The target was dephospho-CoA kinase from Streptomyces avermitilis.

Target sequence: MLKVGLTGGIGAGKSEVSRLLVEHGAVLIDADRIAREVVAPGTPGLAAVVEAFGTDVLAPDGSLDRPKLGSIVFADPDKLAVLNAIVHPLVGARSRELETAAAADAVVIHDVPLLAENGLAPLYDLVVVVDASPETQLDRLVRLRGMTEQDARARMAAQATREKRLAIADIVMDNDVPLEELERRVGDVWADLVHRAHQPGESQE

Starting antibody Fv, numbered sequentially along each chain: VH: EVKLHQSGAELVNPGASVKISCKAPGYSLRHHIMEWVKQRPGHGLEWIGEILILSGDTNYNEKFKDKATFTADTSSNTAYMQLSSLTSDDSAVYYCAKKRKFYWGQGTTVTVSS VL: DIELTQSPSSMYASLGERVTITCKASQDIEYFLNWFQQKPGKSPKTLIYHLVNLKDGVPSRFSGSGSGQDYSLIISSLEFEDMGIYYCLQTYNTPLTFGGGTKLELK

Structure prediction before any mutation:
Amino acid sequence: MLKVGLTGGIGAGKSEVSRLLVEHGAVLIDADRIAREVVAPGTPGLAAVVEAFGTDVLAPDGSLDRPKLGSIVFADPDKLAVLNAIVHPLVGARSRELETAAAADAVVIHDVPLLAENGLAPLYDLVVVVDASPETQLDRLVRLRGMTEQDARARMAAQATREKRLAIADIVMDNDVPLEELERRVGDVWADLVHRAHQPGESQE
Amino acid sequence: EVKLHQSGAELVNPGASVKISCKAPGYSLRHHIMEWVKQRPGHGLEWIGEILILSGDTNYNEKFKDKATFTADTSSNTAYMQLSSLTSDDSAVYYCAKKRKFYWGQGTTVTVSS
Amino acid sequence: DIELTQSPSSMYASLGERVTITCKASQDIEYFLNWFQQKPGKSPKTLIYHLVNLKDGVPSRFSGSGSGQDYSLIISSLEFEDMGIYYCLQTYNTPLTFGGGTKLELK
Repeated sequence: MLKVGLTGGIGAGKSEVSRLLVEHGAVLIDADRIAREVVAPGTPGLAAVVEAFGTDVLAPDGSLDRPKLGSIVFADPDKLAVLNAIVHPLVGARSRELETAAAADAVVIHDVPLLAENGLAPLYDLVVVVDASPETQLDRLVRLRGMTEQDARARMAAQATREKRLAIADIVMDNDVPLEELERRVGDVWADLVHRAHQPGESQE
Repeated sequence: EVKLHQSGAELVNPGASVKISCKAPGYSLRHHIMEWVKQRPGHGLEWIGEILILSGDTNYNEKFKDKATFTADTSSNTAYMQLSSLTSDDSAVYYCAKKRKFYWGQGTTVTVSS
Repeated sequence: DIELTQSPSSMYASLGERVTITCKASQDIEYFLNWFQQKPGKSPKTLIYHLVNLKDGVPSRFSGSGSGQDYSLIISSLEFEDMGIYYCLQTYNTPLTFGGGTKLELK
């Protein structure tokens, strides 16, 4: 089994690459949904976050106030490290449960929008980064999503830079191309992933 | 395991050019980023720049922008660095390395005679 | 450009000793720090990538730690084959930059 982290900047086309990989036979696990699940009300994860950060990070209904916690850890690297030390093991454990239901030679894709931002690369055997130029990202956000240029630039600036995403990439999935060429490139990457999934000792290389 | 193989040592005159190759027999480089690094005795390691193999997009350290030119040939699974207008300061060992986890080539020694 | 300052520039240590090599960055580089070992006449060998990740085949006596601007490579119990020069490298921003190196010699 090969455990793959899939990420990319807003407007880079990560959902298209994910769809194409699933069409080839990948098992998809939505890491953003899992991260929310492990700190949902009544979980040991939420209890651990409250122990570390106090009840001030809770919304009135007892759920995690994610924007408030985000503001706290954004300003303080030591607190971000504490949060990651709680969340990373829980995400890993839940992902492992889902993975045990997969075939021994499966390519398991974890869709992780904030993989670079949250330092999650160590959880995966390989990281695939869907990459597009900032110009292409901006065009897609404005033209396809109807954002103003100002809003699109602000959302791009709130994410990890392209340089940070490329720094964690084992494989760069270039999506500055038409869909037909993307399909060919995803096919090439798929063949590589399948090969690595049959060679567990080599999946780290 | 990724194994990068670089072309052999070069002894050249000042003002000449050299082209160093870097390939990975049995491993496709096309969806990867190649780093190029210089090492002079007593000067440590310097990053020259990088190339996205498939697209050919390059990013050069400003210090080497007029010295180094990166190319790649995906059909031969080979990355190249050309060094131009060589001087004694260019005498060094040059490495290619695959980005992330940094799988290093064996190095290519360039000696510029004075 | 991000400057990395390694300390010490050279050191002597005894077999079995715990060794710590530090790398200080001129700005916050998060987890984007890597450690390499180089032996005379050889290419660099990656020990640790992205702060804490031990590369396959590297002995577990090596570990990395740090955050923000302050990073360390730790050898829990020095062995003879650990002699060489150690470099840090940041991959946070281009240009990528190396530390000046730390030469580790047997006492």

All structures here were modelled, and every effect on binding is a prediction drawn from them rather than a measurement.

## Round 1: light-chain F32L and D56L

Light-chain Phe32, in CDR-L1, lay against Lys164, Ala167 and Ile168 on a target helix, and Asp56, in CDR-L2, touched target Gln204. With both replaced by leucine, the target was predicted to find the antibody a looser partner, and the starting sequence remained the working design.

Leu56 still reached target Gln204, but Leu32 retained only Lys164, and light-chain Tyr92 lost its hold on that lysine. The smaller side chain probably covered the helix less well than the ring, although neither replacement was tested alone.

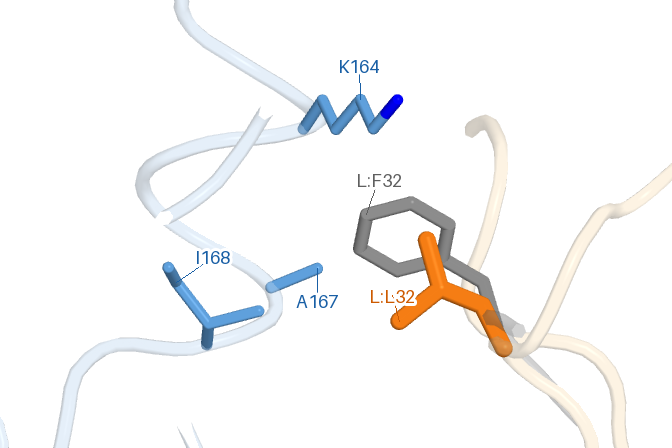
Light-chain F32L with target Lys164, Ala167 and Ile168, showing the old side chain in gray, the new one in orange and target residues in blue. Each close-up shows one of several predicted models, with close polar atoms joined by dashes; the description keeps to bonds found in a majority of the models.

## Round 2: heavy-chain Y27I and light-chain F32R

Heavy-chain Tyr27, in CDR-H1, hydrogen-bonded to target Arg196, while light-chain Phe32 covered the helix around target Lys164. Y27I and F32R together were expected to lower affinity sharply and were discarded.

The variant could not be placed reliably on the target, so explanations were tentative. Isoleucine lacks the tyrosine hydroxyl, and arginine would bring positive charge to a largely nonpolar patch beside a lysine.

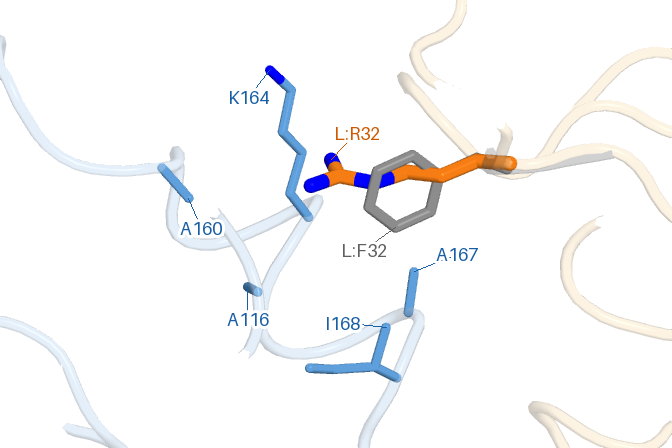
Light-chain F32R, superposed on the working design's pose, with target Lys164, Ala167 and Ile168.

## Round 3: heavy-chain I33P and Y103G

Heavy-chain Ile33 made hydrophobic contact with target Leu166 and Val172. Heavy-chain Tyr103, in CDR-H3, hydrogen-bonded to the backbone of target Gln204 and rested on Glu205. For predicted binding, I33P with Y103G was highly detrimental, and neither was kept.

No dependable complex emerged. Proline restricts the backbone and glycine loosens it, so either might have distorted its loop as well as removing contacts.

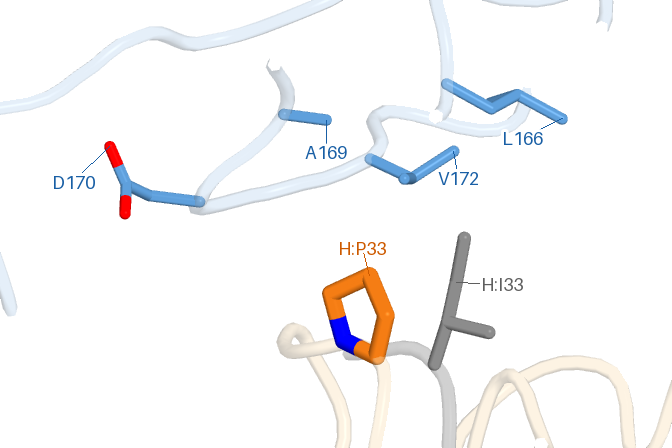
Heavy-chain I33P with target Leu166, Ala169, Asp170 and Val172.

## Round 4: heavy-chain Y103Q and light-chain H50F

Y103Q again replaced the heavy-chain tyrosine at the target's C-terminal tail. Light-chain His50, in CDR-L2, hydrogen-bonded to the backbone of target Ala167 and touched Ile168. In the model, Y103Q and H50F left the antibody binding about as tightly, and the working design stood.

Gln103 found no lasting contact, while Phe50 exchanged the hydrogen bond for packing across target Ala121, Pro122 and Ile168. Either the lost interactions mattered little or the added nonpolar contact offset them.

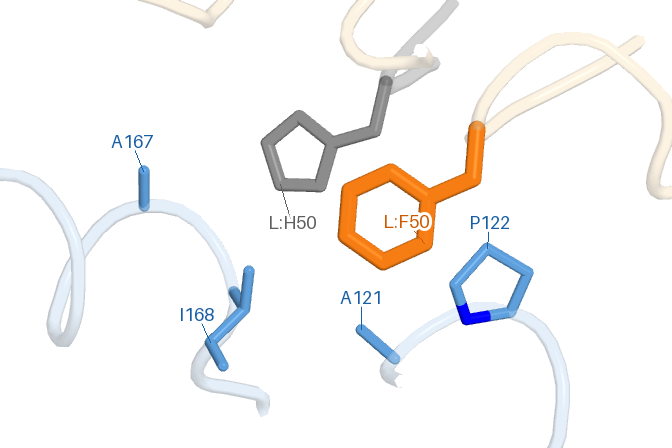
Light-chain H50F with target Ala121, Pro122, Ala167 and Ile168.

## Round 5: heavy-chain I33W and K99L, light-chain Y31S and H50Q

All four original residues touched the target's central helix: heavy-chain Ile33 at Leu166, heavy-chain Lys99 at Ala167, and light-chain Tyr31 and His50 at Ile168. Tyr31 also contacted target Gly119 and hydrogen-bonded to the Ala116 backbone. With these replacements, the antibody was predicted to bind far worse, and the set was dropped.

The binding mode became uncertain. Tryptophan may have crowded the site that held isoleucine, and the light chain gave up two rings, but no single cause could be identified.

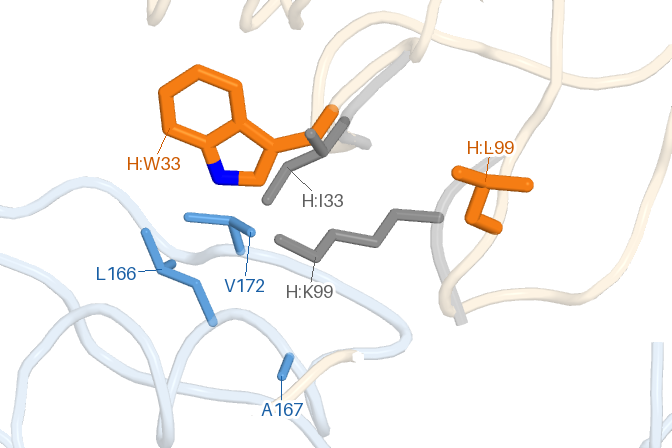
Heavy-chain I33W and K99L, superposed on the working design's pose, with target Leu166, Ala167 and Val172.

## Round 6: heavy-chain S55K

Heavy-chain Ser55, in CDR-H2, only grazed target Asp174. The S55K replacement enhanced predicted affinity and entered the working design.

Lys55 formed salt bridges with target Asp174 and Asp176, and heavy-chain His32 gained contact with target Ile171. The long, positive side chain reached an acidic pair that serine had left unused, apparently outweighing repulsion from nearby target Arg162. Because it was made alone, this replacement could be credited with the gain.

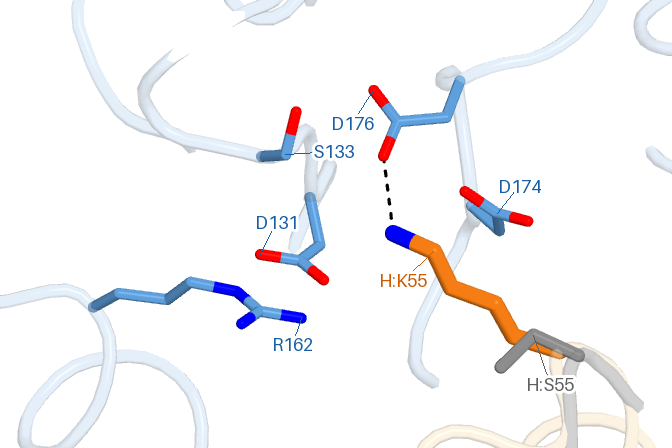
Heavy-chain S55K with target Arg162, Asp174 and Asp176.

## Round 7: heavy-chain S28N

Heavy-chain Ser28, in CDR-H1, had no consistent contact with the target. With S28N, the target was predicted to find the antibody an essentially unchanged partner, so serine stayed.

Asn28 hydrogen-bonded to target Asp188. A surface hydrogen bond may do little more than replace one to water, which could explain the lack of benefit.

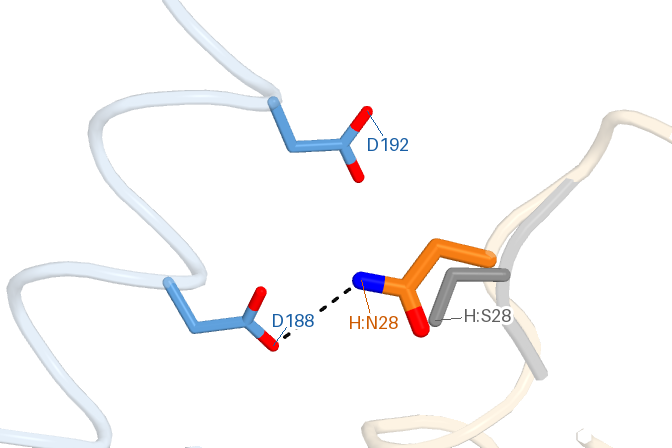
Heavy-chain S28N with target Asp188 and Asp192.

## Round 8: light-chain Y31L and N53M

Light-chain Tyr31 touched target Gly119, Ile168 and the Ala116 backbone, while Asn53, in CDR-L2, lay against target Pro122. Y31L and N53M were expected to leave affinity roughly intact and were not adopted.

Leu31 made no persistent contact, and Met53 remained on target Pro122. The tyrosine's interactions thus seemed dispensable, unless methionine compensated for them.

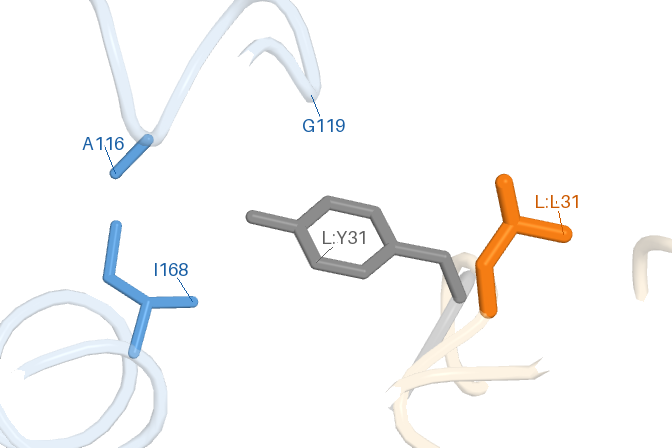
Light-chain Y31L with target Ala116, Gly119 and Ile168.

## Round 9: heavy-chain S28N and light-chain N53G

S28N again replaced the unengaged heavy-chain serine, while N53G removed the light-chain side chain resting on target Pro122. For modelled binding, the pair was beneficial, and both were carried forward.

Asn28 again bonded to target Asp188, and Gly53 scarcely reached Pro122. Heavy-chain Arg100 traded a hydrogen bond to the target's Ile168 backbone for one to Ala121, and heavy-chain Tyr27 settled against target Arg196. Since S28N alone had been neutral, N53G appeared to make the difference, at least alongside Asn28. Its own contacts did not explain this, though glycine may have let the loop adjust.

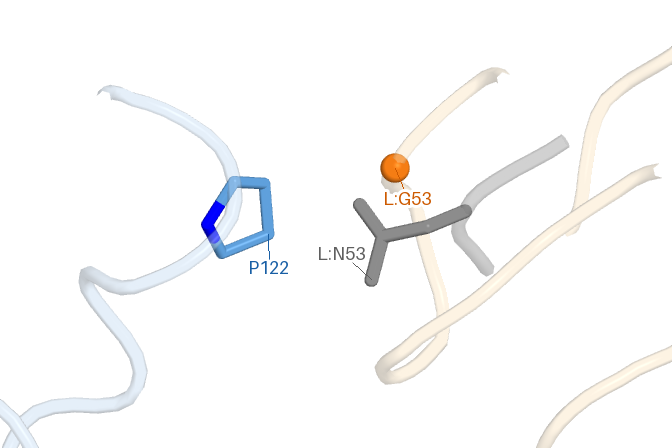
Light-chain N53G with target Pro122.

## Round 10: heavy-chain R30T and H32S, light-chain Y31F and T94L

In the heavy chain, Arg30 formed a salt bridge with target Asp188, and His32 hydrogen-bonded to the target's Asp170 backbone. In the light chain, Tyr31 bonded to the target's Ala116 backbone, and Thr94, in CDR-L3, to target Glu163. According to the model, the four replacements left the antibody binding more tightly, and all joined the working design.

Thr30 and Ser32 made little or no contact. Phe31 lay on target Asn118 and Gly119, and Leu94 kept the packing and backbone hydrogen bond with target Glu163. Heavy-chain Asn28 now also engaged target Asp192, and heavy-chain Lys98 bonded to the target's Asp170 backbone. Smaller CDR-H1 side chains may have let their neighbours fit better, but the gain could be assigned only to the set.

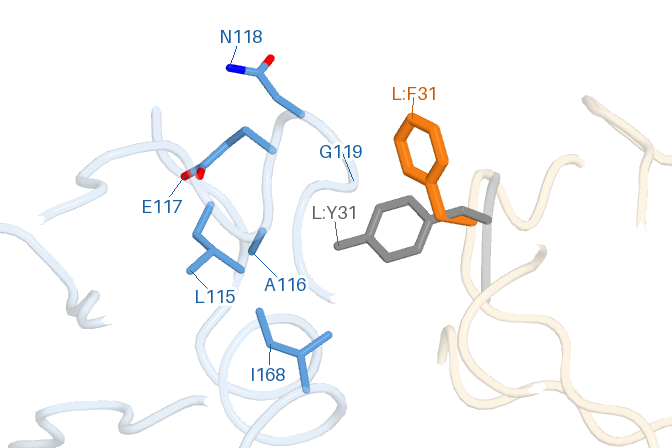
Light-chain Y31F with target Ala116, Asn118, Gly119 and Ile168.

## Round 11: heavy-chain L52Y and R100V, light-chain H50T and L94K

Heavy-chain Leu52 brushed target Arg162 and Leu166. Heavy-chain Arg100, in CDR-H3, formed a salt bridge with target Asp170 and hydrogen bonds to the backbones of Ala121, Tyr124 and Asp125. Light-chain His50 spanned target Gly119, Ala121, Pro122 and Ile168, and Leu94 met target Glu163. With all four replaced, the antibody was predicted to bind worse, so the working design was retained.

Tyr52 gained a hydrogen bond to the target's Val172 backbone. However, Val100 kept only packing on target Ile168 and Ala169, Thr50 reached only Pro122, and Lys94 hardly met Glu163 despite their opposite charges. Loss of the arginine's polar network was a plausible cause, though not an isolated one.

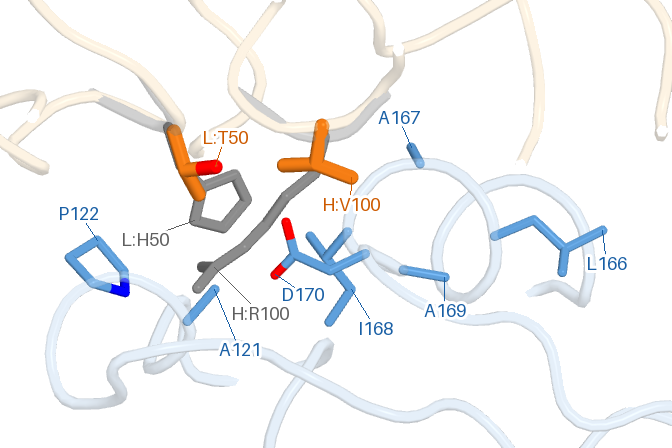
Heavy-chain R100V and light-chain H50T with target Ala121, Pro122, Ile168, Ala169 and Asp170.

## Round 12: heavy-chain H31Y

Heavy-chain His31 made a backbone-to-backbone hydrogen bond with target Val172, bonded to Asp188 and touched Val189. The H31Y replacement was about neutral for predicted affinity and was not kept.

Tyr31 preserved these interactions and added packing on target Ile171 and Arg185, while heavy-chain Asn28 lost its packing on target Asp192. Either polar ring seemed able to fill this role.

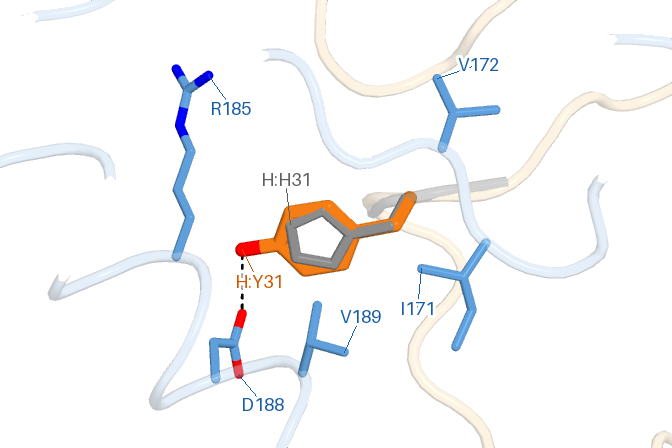
Heavy-chain H31Y with target Ile171, Val172, Arg185, Asp188 and Val189.

## Round 13: light-chain N93S

Light-chain Asn93, in CDR-L3, made only marginal contact with target Glu163. With N93S, the target was expected to find the antibody much the same partner, and asparagine remained.

Ser93 was equally peripheral, suggesting that neither small polar side chain contributed much.

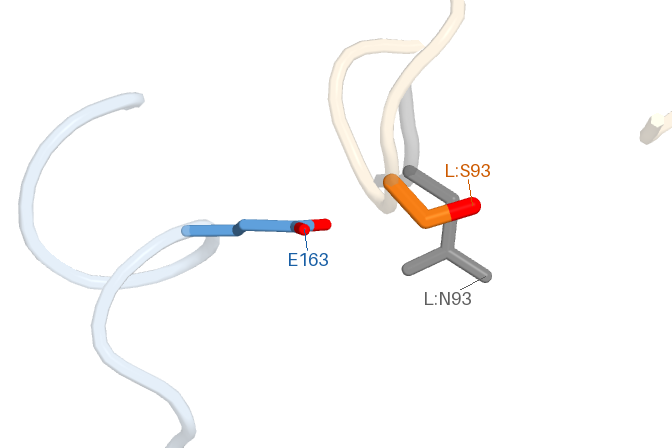
Light-chain N93S with target Glu163.

## Round 14: heavy-chain H31I, I33M and D57Y, light-chain V52I

Heavy-chain His31 engaged target Val172, Asp188 and Val189, Ile33 sat on target Leu166 and Val172, and Asp57 skimmed target Arg162. Light-chain Val52 touched target Pro122. Together, the four replacements were expected to lower affinity greatly, and they were rejected.

Ile31 kept the backbone bond to target Val172 but could not hydrogen-bond to Asp188, and Met33 only just reached target Leu166. Heavy-chain Asn28 lost both target aspartates. Tyr57 made glancing contacts, and light-chain Ile52 stayed on target Pro122. The weakened CDR-H1 contacts offered the likeliest explanation.

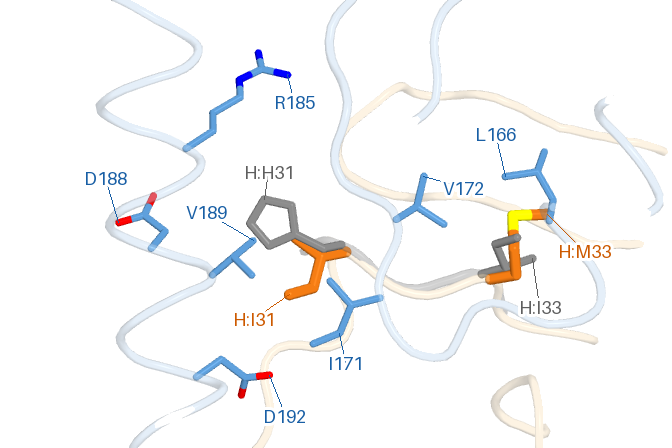
Heavy-chain H31I and I33M with target Leu166, Ile171, Val172, Asp188, Val189 and Asp192.

## The resulting design and the target's preferences

The best design was that of round 10, carrying heavy-chain S28N, R30T, H32S and S55K and light-chain Y31F, N53G and T94L. It was predicted to bind far better than the starting antibody, with a confidently modelled interface.

Final sequence: VH: EVKLHQSGAELVNPGASVKISCKAPGYNLTHSIMEWVKQRPGHGLEWIGEILILKGDTNYNEKFKDKATFTADTSSNTAYMQLSSLTSDDSAVYYCAKKRKFYWGQGTTVTVSS VL: DIELTQSPSSMYASLGERVTITCKASQDIEFFLNWFQQKPGKSPKTLIYHLVGLKDGVPSRFSGSGSGQDYSLIISSLEFEDMGIYYCLQTYNLPLTFGGGTKLELK

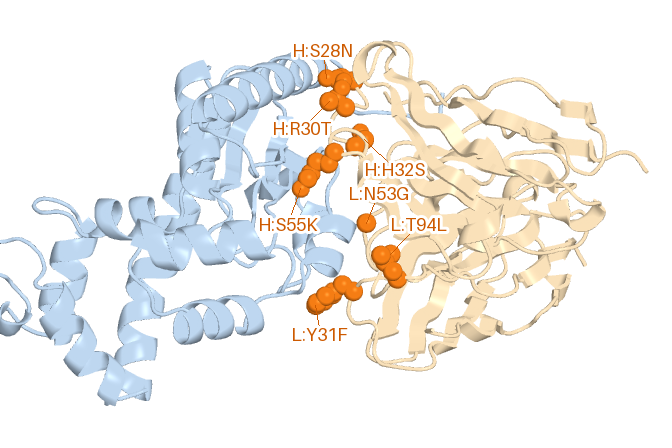
The final complex, with the target in pale blue, the antibody in pale orange and side chains that differ from the start as orange spheres.

In the heavy chain, the predictions favored complementing the target's acidic residues. Lysine at position 55, facing target Asp174 and Asp176, had the clearest support. Arg100 served target Asp170 and the nearby backbone, Asn28 reached Asp188 and Asp192, and either histidine or tyrosine at heavy-chain position 31 bonded to Asp188. Ile33 supplied compact hydrophobic packing on target Leu166 and Val172.

In the light chain, they favored rings at positions 32 and 50 over the target's Lys164–Ile168 helix and Pro122 patch, with glycine at position 53. Light-chain Glu30 and Tyr92 held target Lys164, although neither was varied. Phenylalanine at light-chain position 31 and leucine at 94 were supported only jointly with the smaller heavy-chain residues at 30 and 32.

The predictions argued against replacing heavy-chain Ile33 or light-chain Phe32, shortening heavy-chain Arg100 or light-chain His50, and making heavy-chain position 31 aliphatic, although each warning came from combined replacements. Extra contacts alone did not ensure better predicted binding, and the one gain from a lone replacement came from placing a positive charge within reach of two target aspartates.